Substitutions in a minibinder against a peptidyl-prolyl cis-trans isomerase

The surface that the binder covered was a patch of aromatic and aliphatic side chains, rimmed by polar loops and flanked by a cluster of charged residues. It belonged to a peptidyl-prolyl cis-trans isomerase from the Terrabacteria group. The binder, a 78-residue miniprotein, met it with a set of β-strands, nearby loops and its C-terminal end. All structures and outcomes here were computed rather than measured, and real binding may differ.

Target sequence: MIILSIKNLGDITIELDYKNAPNTCANFVDLVNKGFYNGLTFHRIIKGFMIQGGDPEGTGVGGPDYGIKGEFRSNGVKNMLSHQRGVISMARAQDPDSAGSQFFICDKNDEFLDGNYAAFGRVVKGMDVVDQIASMPKGRNDKPLAPIIIEKAVAQNEPEPHPVVIR

Starting binder: RAITEAEIEDLKRQVVERMEAKGYTAKGEPGEPEASEDGSDLAYVFKFTHRKTPRNVQAFIARMHLEDGKAYVNIDPL

The two are predicted to dock like this:
């Protein structure tokens, strides 16, 4: 399980889907174990779609200075996890292998993303926290008016991660 | 004020034109937007493919807003 503790809001508990996205899961656990997400924000929120975070710069263009293979069908990887409400998936640029650290959590069913984004887990507890985040006041570019901070991210009972990265 | 239907349609055309200039092709129409209560701020999700990766469909957020009485749009990838 991955637990994201959101400052003043509560915990989001995520179950990872290694069968559908093994390297994406390994990369996420590796970043969690290194404290990469601690103090980062949800920098883009769109109610009725998703909440997005995990950018060390908070701008939408930051990441860990590497990418990972896009684990989705249009990129040659069998991933059967549908973007239903509560699914966590990787944000990316035009290059299908450009995901690094930025992720989003679906607050509604977004199946139109299936086959083109690397869904890699699901929220099993704390969808009320996700919904609270999605409803927060925002300014330009869907950025929350007050920072929505991942105070701490922890992995519990996850295997030691060995992600393959693209430099 | 609410962004008018005429302004929305013009901005949707601008989104497609700007993205086509970058090598993208639109995939269908955007769905219903996320809208502010007064209709002055709208987010549409567009789908595009790039000519370099024609099998990959990518989502883009087109946020429409009013600034000094004029409607503008920003486009960012998911």

Each step made a substitution in the best design so far and was compared with that design. Substitutions always refer to the binder.

1. Tyr24→Gln was expected to hurt, so the starting design was retained. From the binder's first strand, the tyrosine had rested against target Gln94, which glutamine only grazed. Binder Thr53 also lost its hold on target Gln94 and Pro96, and binder Asn74 its hydrogen bond to target Asn141, although binder His65 now met target Arg140. The ring may have helped to seat the Thr53 loop as well as making its own contact.

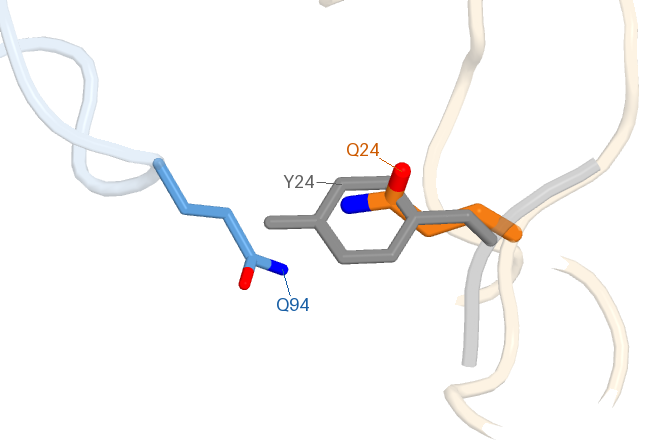
Tyr24→Gln beside target Gln94, with the old side chain in gray, the new one in orange and the target in blue. In every panel, a dashed line is a polar contact in that particular model; only those that persist from model to model count as bonds in the text.

2. Asp76→Ser increased predicted affinity and was carried forward. The aspartate, on the fourth strand, had hardly reached target Arg44 and Asn141, whereas serine formed a hydrogen bond to Arg44. An acid near an arginine looks attractive, but this one had made no salt bridge. A small hydroxyl probably fitted the geometry better and cost less to strip of water.

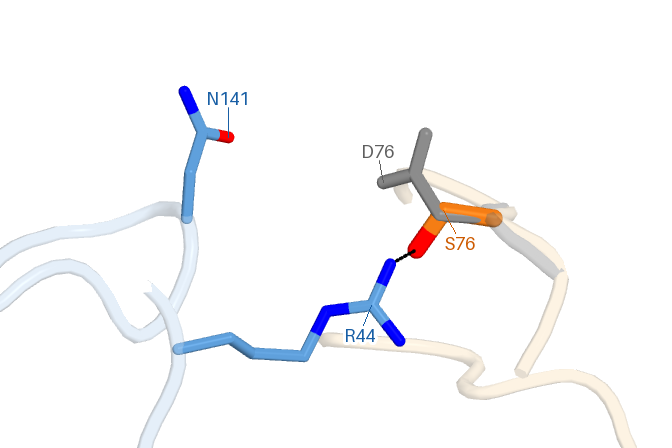
Asp76→Ser with target Arg44 and Asn141.

3. His65→Tyr scored about level with the best design so far, and histidine stayed. Either ring, projecting from the third strand, lay against target Arg140. Tyrosine found no additional partner, so its extra size apparently had little to offer.

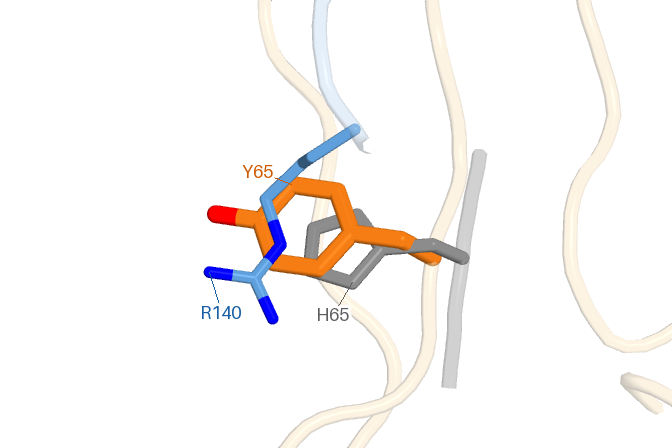
His65→Tyr next to target Arg140.

4. Ala59→Leu was computed to be strongly unfavorable and was dropped. On the third strand, alanine had sat against target Tyr117 while its backbone made a hydrogen bond to the same residue. Leucine preserved both interactions and also reached target Phe112 and Leu113, but binder Lys47 lost contact with Phe112. The added hydrophobic contact probably came at the price of crowding a closely fitted part of the interface.

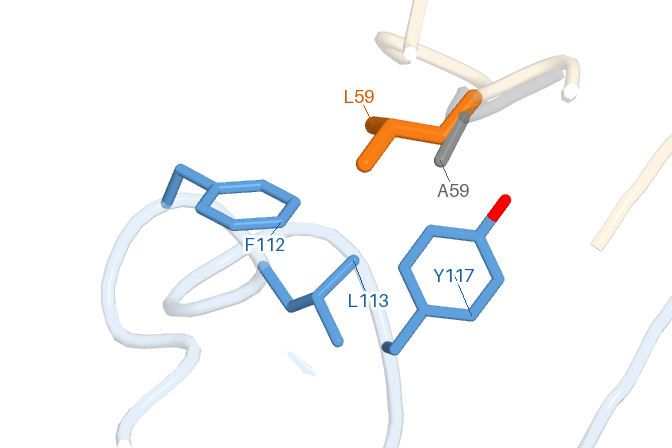
Ala59→Leu among target Phe112, Leu113 and Tyr117.

5. With Ser76→Asn, predicted affinity decreased, so serine remained. The hydrogen bond to target Arg44 disappeared, and asparagine made only glancing contact with that residue and target Asn141, just as aspartate had. Because the acid and its neutral amide both fell short of serine, size and geometry seemed a better explanation than charge alone.

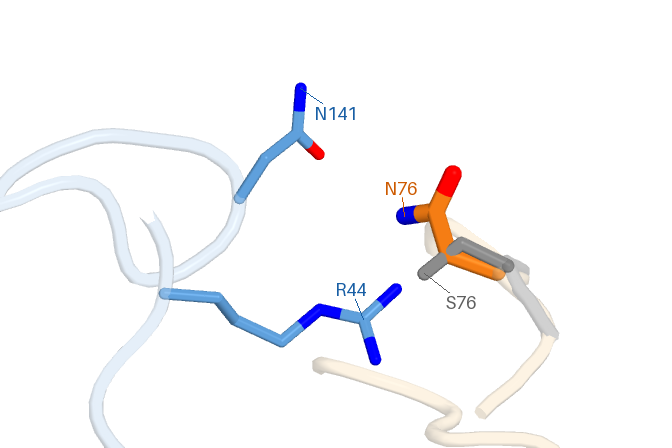
Ser76→Asn near target Arg44 and Asn141.

6. Gln58→Met left predicted affinity essentially unchanged and was not adopted. This third-strand glutamine had leaned on target Arg92 and formed hydrogen bonds to the backbone of Arg92 and Ala93. Methionine gave up those bonds and lay along target Arg92, Ala93 and Gln94 instead. The broader packing plausibly made up for the lost polar interactions.

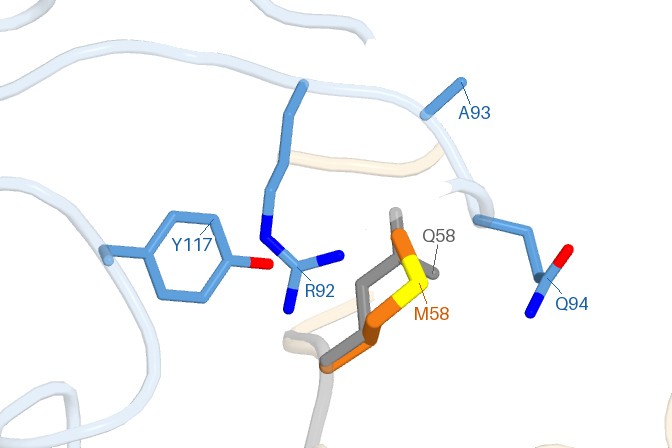
Gln58→Met with target Arg92, Ala93, Gln94 and Tyr117.

7. Ala59→Met scored below the best design so far, and alanine was kept. Like leucine, methionine extended to target Phe112 and Leu113 while retaining the packing and backbone hydrogen bond at target Tyr117. No lost contact accounted for the decline. Limited room would fit both results at this position, with the flexible, unbranched methionine easier to accommodate than leucine.

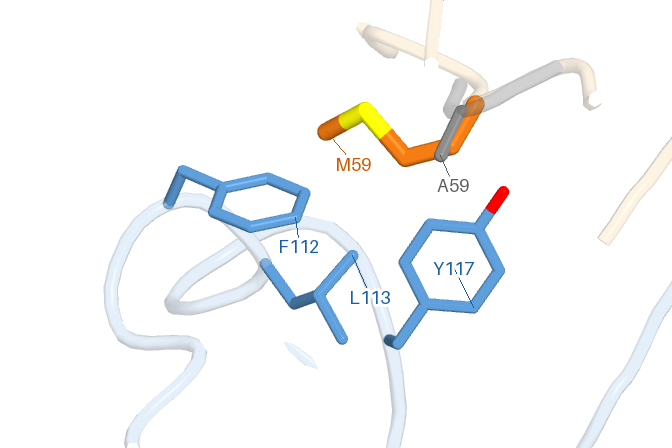
Ala59→Met among target Phe112, Leu113 and Tyr117.

8. Asn56→Ile was expected to help, and it joined Ser76 in the best design so far. In the loop before the third strand, asparagine had touched target Pro96 and made hydrogen bonds to the backbone and side chain of target Ser74. Isoleucine could not make those bonds, but it nestled against target Phe72, Ser74, Asn75 and Pro96. Hydrogen bonds at a protein surface compete with water, so a well-fitted nonpolar side chain may have been worth more.

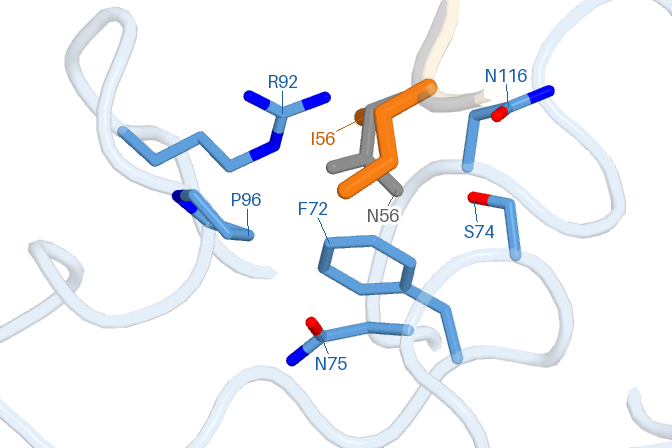
Asn56→Ile with target residues including Phe72, Ser74, Asn75 and Pro96.

9. Ile61→Val was computed to be neutral, leaving isoleucine in place on the third strand. Valine kept the contacts with target Ile46 and Phe49 and added one with target Arg44, which also gained a hydrogen bond to the backbone of binder Ser76. Either these gains offset the missing carbon, or the two β-branched side chains simply covered the patch about equally well.

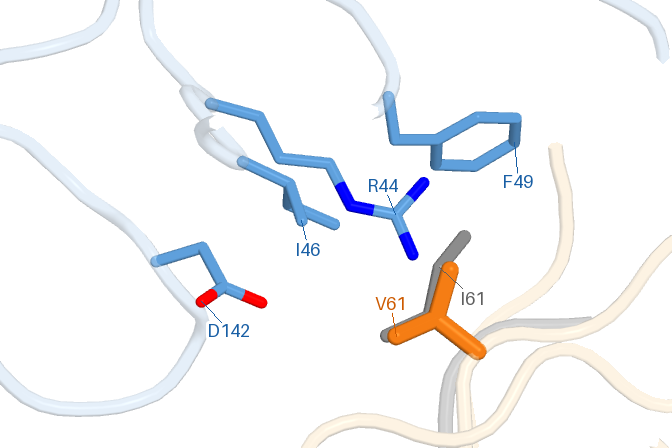
Ile61→Val with target Arg44, Ile46, Phe49 and Asp142.

10. Ile56→Leu sharply decreased predicted affinity and was discarded. Leucine still met target Ser74 and Pro96 but no longer reached Phe72 or Asn75. Elsewhere, binder Tyr24, Thr53 and His65 lost their packing against target Gln94, Pro96 and Arg140, respectively, while binder Glu34 gained some against target Lys47. Since the two side chains are isomers, shape was the likely cause: moving the branch one carbon outward seemed to disturb how the binder sat.

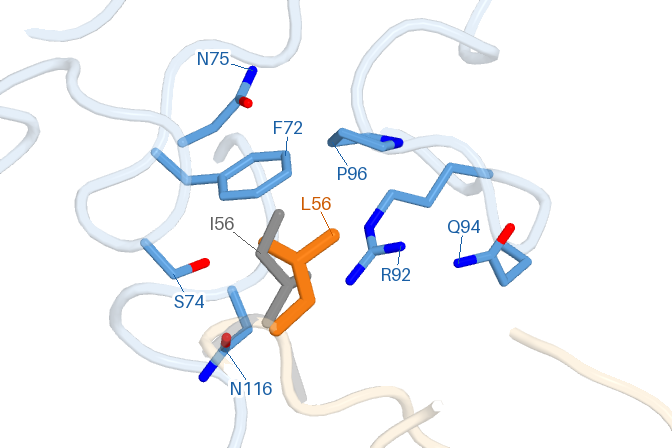
Ile56→Leu with target residues including Phe72, Ser74, Asn75, Gln94 and Pro96.

11. Leu78→Lys scored far below the best design so far and was not kept. The C-terminal leucine had been lodged among target Met50, Phe104, Leu113 and Tyr117, with a main-chain hydrogen bond to the backbone of target Arg92. The lysine variant could not be placed reliably on the target, so its contacts were unknown. Burying a positive charge in such a nonpolar pocket would presumably have been costly.

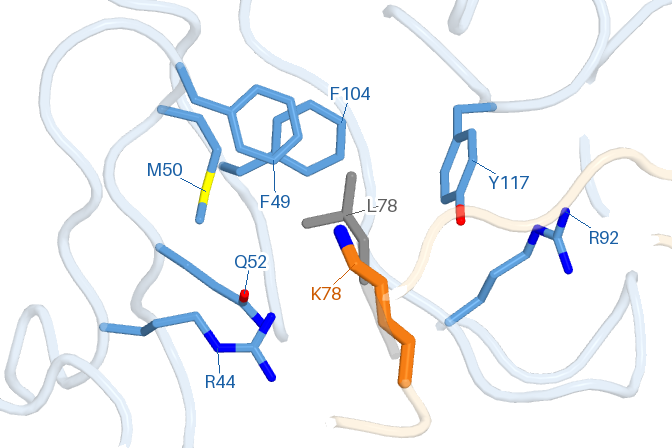
Leu78→Lys laid onto the earlier design's pose, with target residues including Met50, Arg92, Phe104 and Tyr117.

12. Val57→Thr was expected neither to help nor to hurt, and valine stayed. This loop residue kept its backbone hydrogen bonds to target Arg92 and Asn116, although threonine lost valine's packing against Asn116. That suggested the position contributed mainly through its main chain, at least for side chains of this shape.

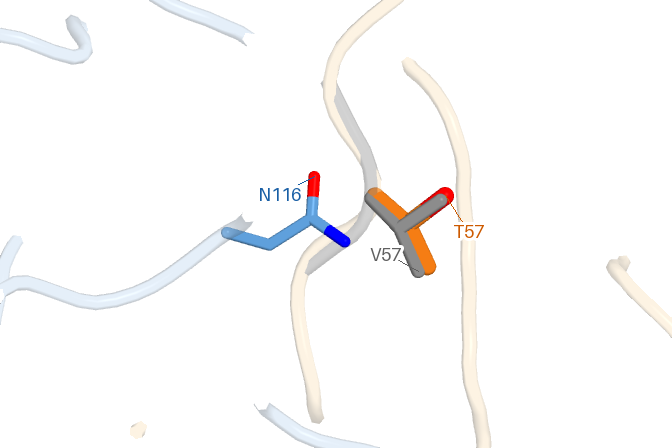
Val57→Thr beside target Asn116.

13. After Glu34→Asp, predicted affinity was about the same, so glutamate was retained. The shorter acid in this binder loop lost a hydrogen bond to the backbone of target Lys47 but still touched target Ile46 and formed the salt bridge with target Lys138. It was also no longer close to the negative charge of target Asp142, a relief that may have balanced the lost bond.

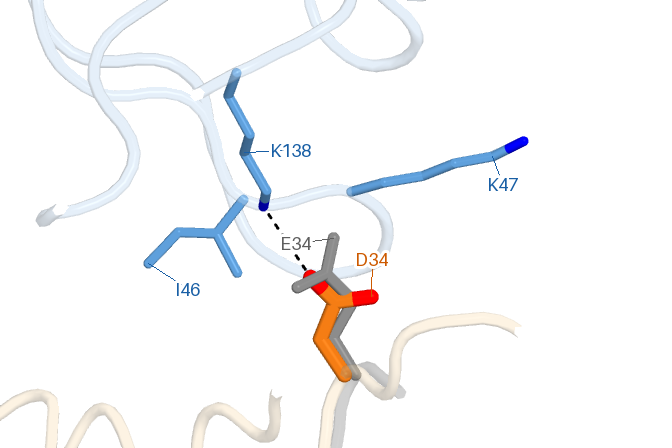
Glu34→Asp with target Ile46, Lys47 and Lys138.

14. Ile56→Thr scored on a par with the best design so far, which kept its isoleucine. Threonine stayed against target Phe72 and Pro96, lost target Asn75, and exchanged packing for a hydrogen bond at target Ser74. Isoleucine and threonine both branch at the β-carbon and both reached Phe72, whereas asparagine and leucine branch farther out and did not. Shape therefore appeared to matter more here than hydrophobicity.

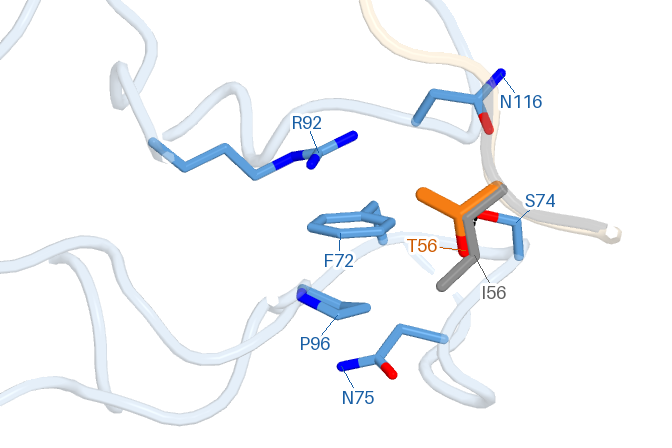
Ile56→Thr with target residues including Phe72, Ser74, Asn75 and Pro96.

15. Leu78→Tyr was expected to hurt badly, and leucine remained. As with lysine, the prediction gave no dependable arrangement of the complex from which to read new contacts. The pocket lined by target Met50, Phe104, Leu113 and Tyr117 had accommodated a compact aliphatic group, and a long, rigid ring tipped with a hydroxyl was probably too large or too polar for it.

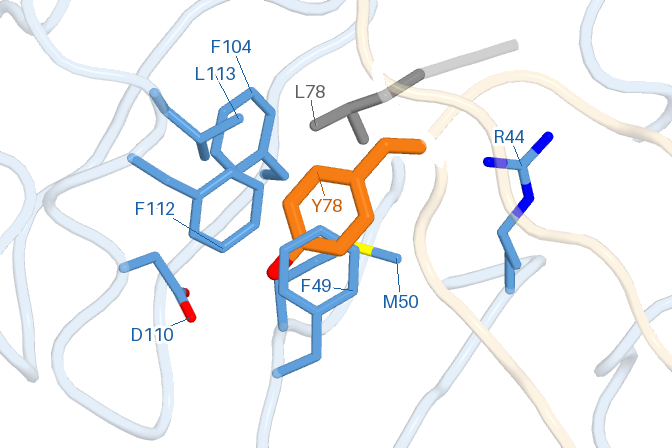
Leu78→Tyr laid onto the earlier design's pose, with target residues including Phe49, Met50, Phe104, Phe112 and Leu113.

16. Arg63→Asn was computed to be favorable and was carried forward with Ser76 and Ile56. On the third strand, arginine had formed a salt bridge with target Asp142, but had also brought its positive charge close to target Lys138. Asparagine engaged Asp142 through a hydrogen bond and settled against target Asn141. Binder Glu34, Ala43 and Ile61 also gained packing against target Lys47, Ile46 and Arg44, respectively. The short, neutral amide probably removed a repulsion and allowed a closer fit.

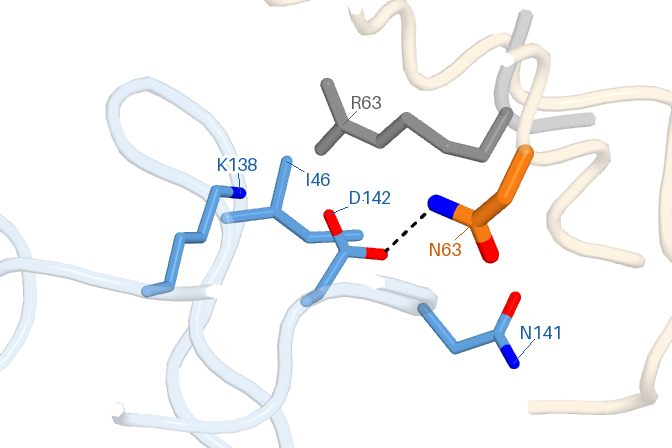
Arg63→Asn with target Ile46, Lys138, Asn141 and Asp142.

17. Val45→Tyr decreased predicted affinity and was set aside. From the second strand, valine had touched both target Phe49 and Phe112. Tyrosine kept Phe49 but traded Phe112 for target Ile46, and binder Ala43 lost its own contact with Ile46. The larger ring seemed to take over a neighbor's place while giving up the fit that valine had provided.

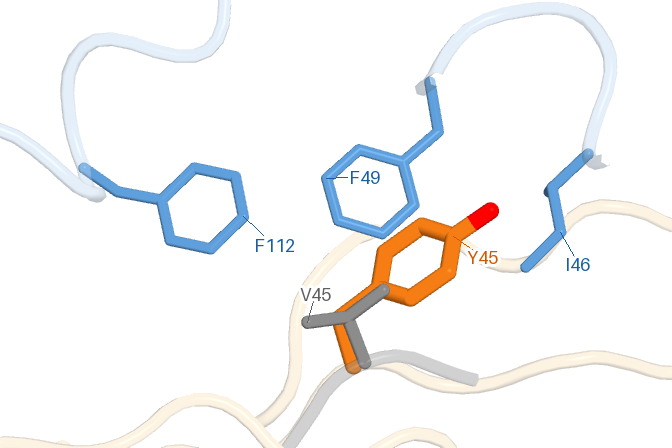
Val45→Tyr with target Ile46, Phe49 and Phe112.

The best design overall was the one from step 16, carrying Asn56→Ile + Arg63→Asn + Asp76→Ser. It scored far above the starting design, and its interface was predicted with confidence.

Final binder: RAITEAEIEDLKRQVVERMEAKGYTAKGEPGEPEASEDGSDLAYVFKFTHRKTPRIVQAFIANMHLEDGKAYVNISPL

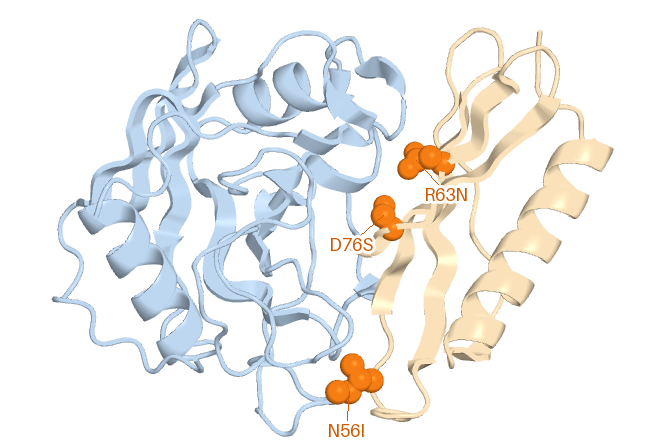
The whole final complex, with the target in pale blue, the binder in pale orange and the side chains that differ from the start as orange spheres.

On the target's hydrophobic patch, the predictions favored aliphatic side chains of modest size. These were leucine at binder position 78 for the pocket of target Met50, Phe104, Leu113 and Tyr117, alanine at 59 against target Tyr117, and valine at 45 against target Phe49 and Phe112. Either isoleucine or valine served at 61, over target Ile46 and Phe49.

Along the target's loops, they favored a β-branched isoleucine or threonine at binder position 56, reaching target Phe72 and Pro96, and tyrosine over glutamine at 24, beside target Gln94. Near the target's charges, short neutral hydrogen-bonding groups did best at two positions: serine at 76 for target Arg44 and asparagine at 63 for target Asp142. Either acid at 34 could pair with target Lys138. Binder positions 57, 58 and 65 each tolerated the one alternative tried, and the backbone of binder residues 57, 59, 77 and 78 supplied hydrogen bonds in both the starting and final models.

The substitutions most clearly to avoid, by these predictions, were lysine or tyrosine at 78 and leucine at 56 or 59, followed by methionine at 59, tyrosine at 45, glutamine at 24 and asparagine at 76. Overall, the modelled interface favored a close match of shape over added bulk, and a well-placed neutral hydrogen bond over a charge that was unpaired or, as at 63, close to a like charge.